# Mutational Analysis of a Nanobody Designed Against FXF47_03565

The target is FXF47_03565, a bacterial protein of the UPF0102 family. The site considered here combines a leucine-rich helical stretch, the loop and strand that follow it, and the C-terminal end of the sequence.

Target sequence: MKNNQDKGSAGEKKALEYLKKNDYKIIDTNFNSKFGEIDIIAEKGENLVFVEVKYRKGNSYGSPLEAITRKKQRTIIKVSRYYLLLNGEKYLKYYIRYDVIGIKGNNLEHIKGAFYE

The binder is a 122-residue nanobody with this starting sequence: QVQLQESGGGLVQAGGSLRLSCAASGNIGIIVAAGWYRQAPGKEREFVASINGFGSTTYADSVKGRFTISRDNAKNTVYLQMNSLKPEDTAVYYCAVRVFGSSPRGAPQSYWGQGTQVTVSS

Folding the sequences together gives this model.
């Protein structure tokens, strides 16, 4: 029997491969704090990007952004601010961006700048 | 909404010292991270030093051991102590800071000063 963790891990692997193929440098994966977790942290150009990966069932419709609650958005932002307190000196000239990658079967949708602080 | 003013530059002989200051004003809140960059004429702006919200520092190899970044949160000011200066350190020095709650909604970014000239004569 497969569980949600197995599907989530496969989704994160697909998201990582997609980002690398699209010239993103992967900075960290599964960044944890007491406030929550960020799935992928990456950079491209002068953008430091915090990515939420959503695994969607094969018959789902609509944007992966609709699958992420306002509470989850606030959590991701809060965790990213903590990350920046620890590491922000490295990224002073970078823009901060929050992205969502939705994975449904073999299809991948990348929403850049999906939400903001 | 945040303005940065660098000061402390000038002309100094090789081997000398200068201390740059970067005073932040406006809707500051908390300085999350700060740093110094420099740009010589005809060259790209390059990283010099940075300090995070917990006081951890990072330096470019070319200045390590000679330059020290620090911050005074009560004064919202960031400093760069430059010792053992070399002619190669000649540049316009820019400070940058990232603050919480100072950016317009949906556009988080660092703020930059207008720069202060440092000239090191041989």
């Amino acid at each position: 029997m497969k569980n949600n963790q197995d599907k989530g891990s496969a989704g994160e692997k697909k998201a990582l491969e997609y980002l690398k193929k699209n010239d993103y440098k992967i900075i960290d994966t599964n960044f944890n704090s007491k406030f929550g977790e960020i799935d992928i942290i990456a950079e491209k150009g002068e953008n430091l990007v915090f990515v939420e990966v959503k695994y969607r069932k094969g018959n789902s419709y609509g944007s992966p952004l609709e699958a992420i609650t306002r509470k989850k958005q606030r959590t991701i932002i809060k965790v990213s601010r903590y990350y920046l307190l620890l590491n922000g000196e490295k990224y002073l000239k970078y823009y901060i961006r929050y992205d969502v990658i939705g994975i449904k079967g073999n299809n991948l949708e990348h929403i850049k700048g999906a939400f903001y602080e | 909404q945040v303005q940065l003013q660098e000061s402390g530059g000038g002309l100094v002989q090789a081997g000398g010292s200068l201390r740059l200051s970067c005073a932040a004003s406006g809707n500051i809140g908390i300085i999350v991270a700060a740093g110094w960059y420099r740009q010589a004429p005809g060259k790209e702006r390059e990283f010099v030093a940075s300090i995070n919200g917990f006081g951890s520092t990072t330096y470019a190899d070319s200045v390590k051991g000679r330059f020290t970044i620090s911050r005074d949160n009560a004064k919202n000011t960031v400093y760069l102590q430059m010792n053992s200066l070399k002619p190669e350190d000649t540049a316009v020095y820019y400070c940058a800071v990232r603050v919480f709650g100072s950016s317009p909604r949906g556009a988080p970014q660092s703020y930059w000063g207008q720069g202060t000239q440092v000239t090191v004569s041989s």

Residues are numbered sequentially along each chain, without an antibody numbering scheme. Every structure and every judgement of binding comes from prediction, not measurement.

Initially, the binder's CDR1 and CDR2 loops cover the target helix from Leu84 to Glu89, while CDR3 reaches target Arg81 and the segment from Tyr91 to Ile96. Each design mutates the running best, which at first is the starting nanobody.

## 1. G106A and S110N

In the G106A/S110N variant, predicted recognition of the target is about equal to that of the running best. In CDR3, Ala106 gains a backbone hydrogen bond to target Arg81, while Asn110 keeps serine's bond to the target Leu92 backbone and adds one to Tyr94. However, the pose shifts and binder Asn52 loses its bond to target Leu86, possibly offsetting these gains. Neither mutation is kept.

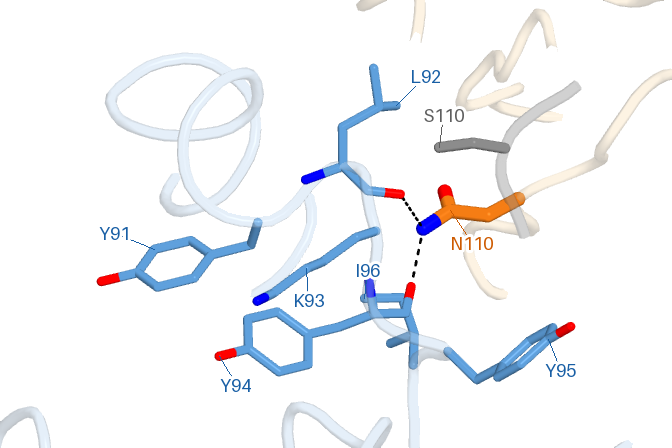
S110N beside target Tyr91 to Ile96, with the old side chain gray, the new one orange and target residues blue. In every panel, a dashed line is a polar contact in that particular model; some don't hold up in repeat predictions, and the text doesn't count them.

## 2. G106A

Relative to the running best, G106A alone does not appreciably alter the predicted association. Binder Gly106 only grazes target Tyr116 and Glu117, whereas alanine again bonds through its backbone to target Arg81. Binder Asn52 again loses its hydrogen bond, so this exchange does not require S110N. The starting nanobody stays.

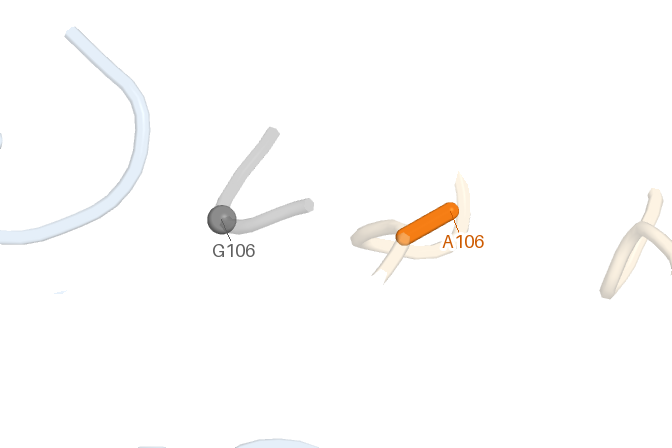
G106A, with the old binder superimposed on the new pose.

## 3. V32A

V32A likely makes the nanobody a tighter binder in the model. Valine in CDR1 rests against target Leu84 and Leu85, which alanine scarcely reaches. Meanwhile, binder Phe100 gains contact with target Leu84, and framework Tyr37 with target Lys93. The smaller side chain may let its neighbours settle against the target. This design becomes the running best.

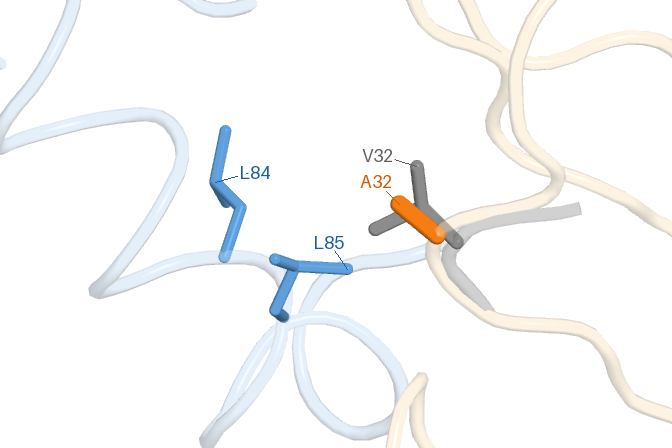
V32A beside target Leu84 and Leu85.

## 4. T58S

T58S seems to leave predicted affinity intact. Thr58 in CDR2 only brushes target Glu89, and serine makes no persistent contact, so the lost methyl group probably contributes little. The mutation is not kept.

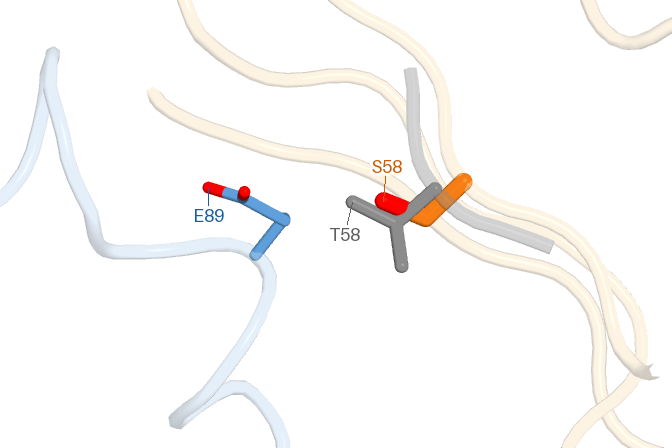
T58S beside target Glu89.

## 5. S50M and R98G

In the S50M/R98G variant, predicted recognition is far poorer than in the running best. Binder Ser50 had touched target Glu89, while binder Arg98 lay against target Leu84 and Ile96 and hydrogen-bonded to the Tyr91 and Tyr94 backbones. No reliable pose emerges. Methionine may crowd the interface or glycine may leave a cavity, but their effects cannot be separated.

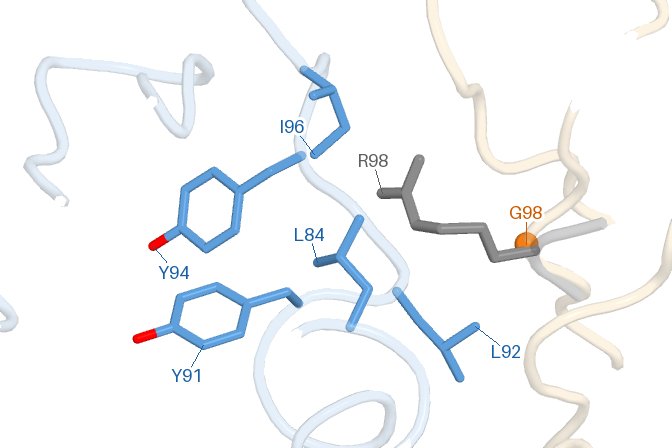
R98G with target Leu84, Tyr91, Leu92, Tyr94 and Ile96.

## 6. A96M and F100Y

Relative to the running best, A96M with F100Y greatly weakens the predicted association. Beforehand, binder Ala96 scarcely meets target Leu92, and binder Phe100 lies across target Arg81, Leu84 and Leu85. The mutant cannot be placed confidently. Either methionine's bulk or a hydroxyl group near the leucines could be responsible.

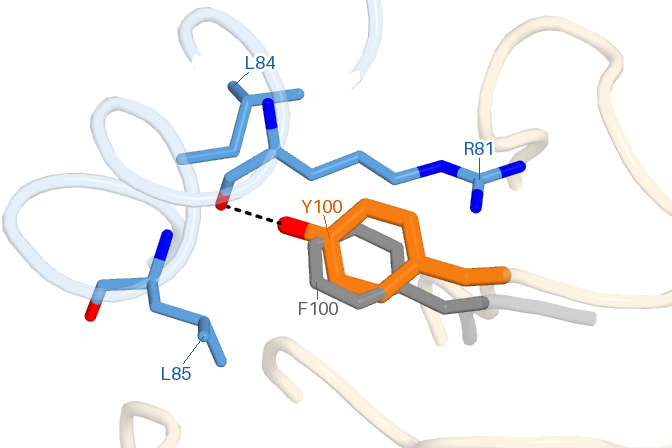
F100Y with target Arg81, Leu84 and Leu85.

## 7. N52I

N52I is predicted to make the nanobody a much looser binder. Asn52 in CDR2 hydrogen-bonds to the target Leu86 backbone and nestles against Leu86 and Glu89, whereas the mutant has no dependable pose. Isoleucine's branched, nonpolar side chain cannot supply that bond and may also fit poorly.

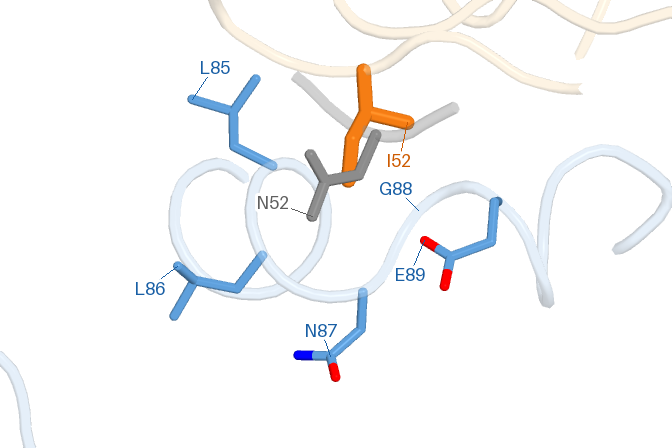
N52I with target Leu85 to Glu89.

## 8. A33I

A33I seems to diminish predicted affinity sharply. In CDR1, isoleucine retains alanine's contacts with target Gly88 and Glu89 and adds Leu92. Yet binder Asn52 and Gly53 lose their hydrogen bonds to the backbone of the target helix. The extra bulk plausibly props CDR2 away from it.

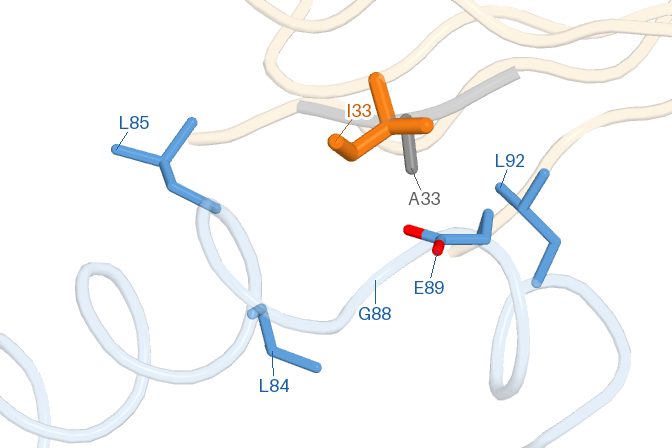
A33I with target Leu84, Leu85, Gly88, Glu89 and Leu92.

## 9. G106H

In the G106H variant, modelled recognition roughly matches that of the running best. The binder's glycine skims target Tyr116 and Glu117, and histidine skims only Glu117. The ring apparently finds little to engage, and it is not retained.

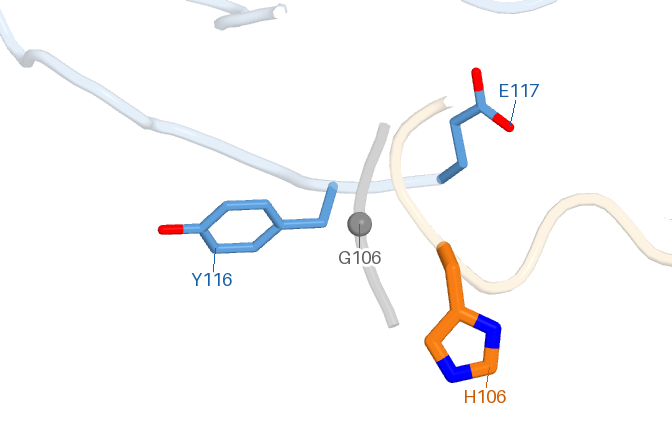
G106H near target Tyr116 and Glu117.

## 10. N52P

Relative to the running best, N52P weakens the computed association. Proline gives up asparagine's hydrogen bond and packing with target Leu86 and hardly reaches Glu89. Binder Arg105 also approaches the like-charged target Arg74. The penalty is smaller than with isoleucine, but both results suggest that this position needs a hydrogen-bond donor.

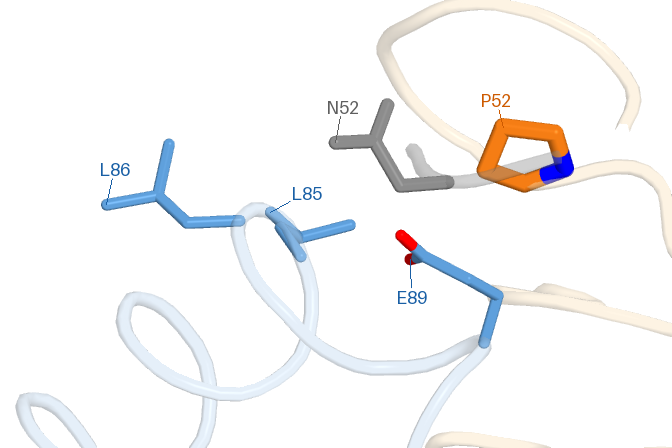
N52P with target Leu85, Leu86 and Glu89.

## 11. G106P

G106P is expected to make the binder neither tighter nor looser. Like glycine, proline makes only glancing contact with target Tyr116 and Glu117, suggesting that glycine's flexibility is dispensable here. The running best is unchanged.

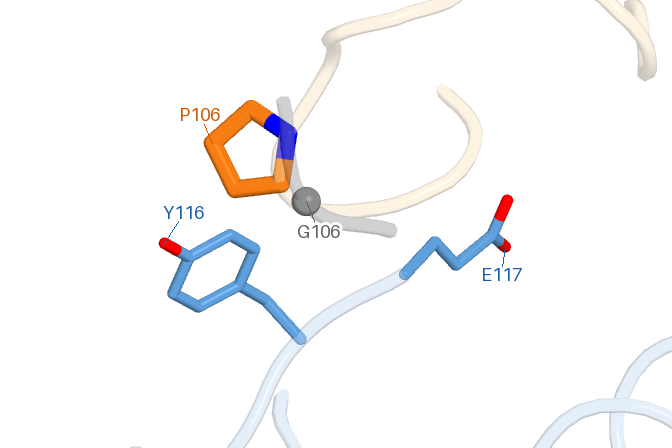
G106P near target Tyr116 and Glu117.

## 12. N52I and F54W

N52I with F54W seems to diminish modelled affinity severely. The pair removes the asparagine that bonds to target Leu86 and enlarges the ring resting on target Leu85 and Leu86, and no credible pose results. Since N52I alone is similarly damaging, tryptophan offers no evident rescue, but its own effect is unknown.

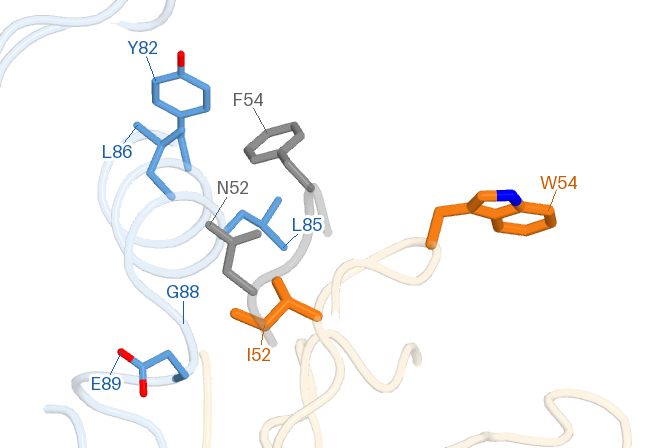
N52I and F54W with target Tyr82, Leu85, Leu86, Gly88 and Glu89.

## 13. V97D and S110N

In the V97D/S110N variant, predicted recognition is poorer than in the running best. Binder residue 97 only grazes target Leu92 in either form, while binder Asn110 lacks serine's bond to the Leu92 backbone. Binder Arg105 again nears target Arg74. Because S110N is tolerated in design 1, aspartate is the likelier cause, perhaps by unsettling the base of CDR3, although the backgrounds differ.

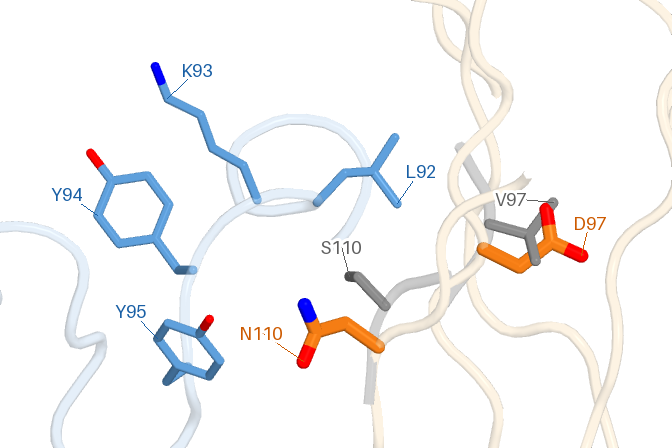
V97D and S110N with target Leu92 to Tyr95.

## 14. A33L and G106Y

Relative to the running best, A33L with G106Y greatly weakens the modelled association. Binder Ala33 had fitted against target Gly88 and Glu89, with binder Gly106 at the periphery, and the new complex is too uncertain to interpret. The earlier single mutations point to crowding at position 33, though neither change is isolated here.

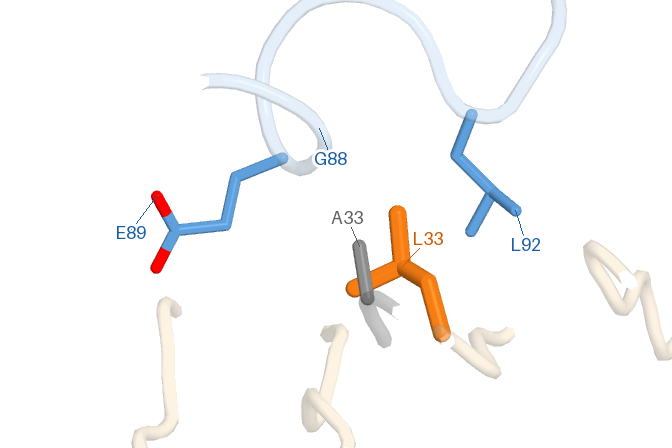
A33L with target Gly88, Glu89 and Leu92.

## 15. I51V and G53F

I51V with G53F is predicted to make the nanobody a tighter binder. Binder residue 51 remains marginal beside target Glu89, while Phe53 replaces glycine's backbone hydrogen bond to target Leu85 with packing against that leucine. Binder Ser50 and Asn52 gain hydrogen bonds to target Glu89, and binder Arg98 to the target Leu92 backbone. Covering a leucine with an aromatic ring is a plausible benefit, but neither mutation is tested alone. Both join V32A in the running best.

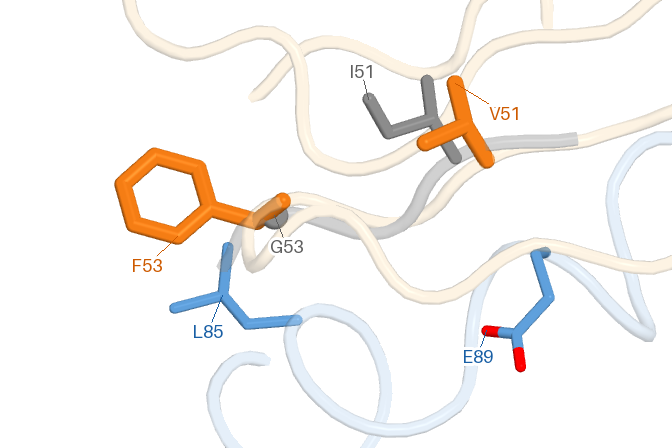
I51V and G53F with target Leu85 and Glu89.

## 16. R98L

R98L seems to enhance predicted affinity. Binder Arg98 had hydrogen-bonded to the backbones of target Tyr91, Leu92 and Tyr94 and touched Ile96. Leucine instead sits against target Leu84 and Gly88, and binder Pro108 also gains contact with Leu84. A compact hydrophobic side chain may suit this surface by avoiding the cost of partly burying a charge. The mutation is kept.

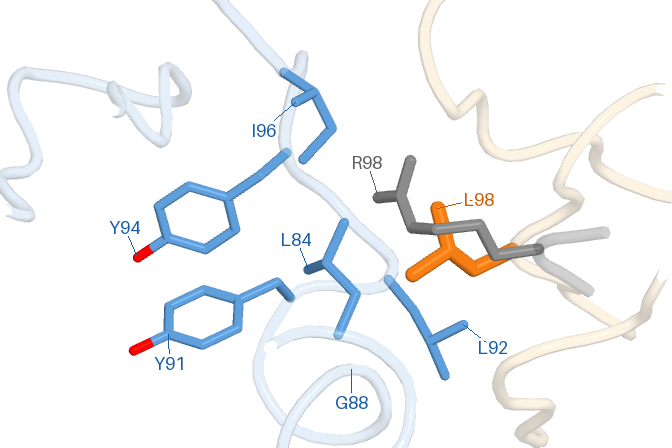
R98L with target Leu84, Gly88, Tyr91, Leu92, Tyr94 and Ile96.

## The resulting design and the target's preferences

The best design overall carries V32A, I51V, G53F and R98L. It is predicted to bind far better than the starting nanobody, and its interface is modelled with confidence.

Final sequence: QVQLQESGGGLVQAGGSLRLSCAASGNIGIIAAAGWYRQAPGKEREFVASVNFFGSTTYADSVKGRFTISRDNAKNTVYLQMNSLKPEDTAVYYCAVLVFGSSPRGAPQSYWGQGTQVTVSS

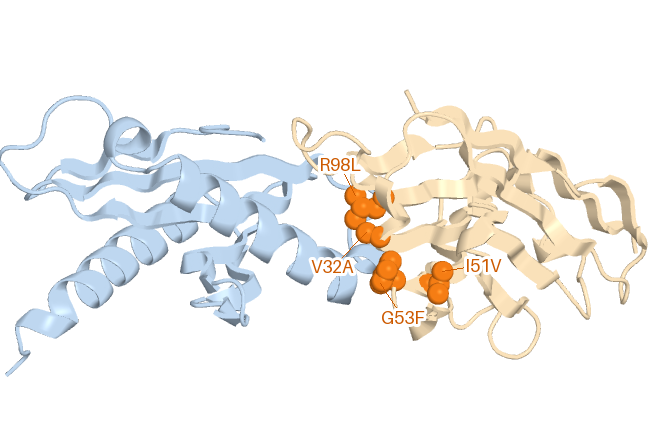
The final complex, with the target pale blue, the binder pale orange and side chains that differ from the start as orange spheres.

The predictions favor hydrophobic coverage of the target helix. Binder Phe53, Phe54 and Phe100 gather around target Leu85, while binder Leu98, Phe100 and Pro108 cover target Leu84. Among the polar contacts, binder Asn52 bonds to the target Leu86 backbone and is best preserved, and binder Ser110 bonds to the target Leu92 backbone. Framework Tyr37 and Trp112 extend the interface to target Lys93.

The predictions also favor small side chains in CDR1, with alanine at binder positions 32 and 33. They disfavor bulk at 33, isoleucine or proline at 52 and, less certainly, aspartate at 97, as well as the pairs S50M/R98G and A96M/F100Y. The single mutations tried at peripheral positions 58 and 106 make little difference. Overall, the modelled target prefers close nonpolar packing on its leucines, with room left for CDR2 to hydrogen-bond to the helix.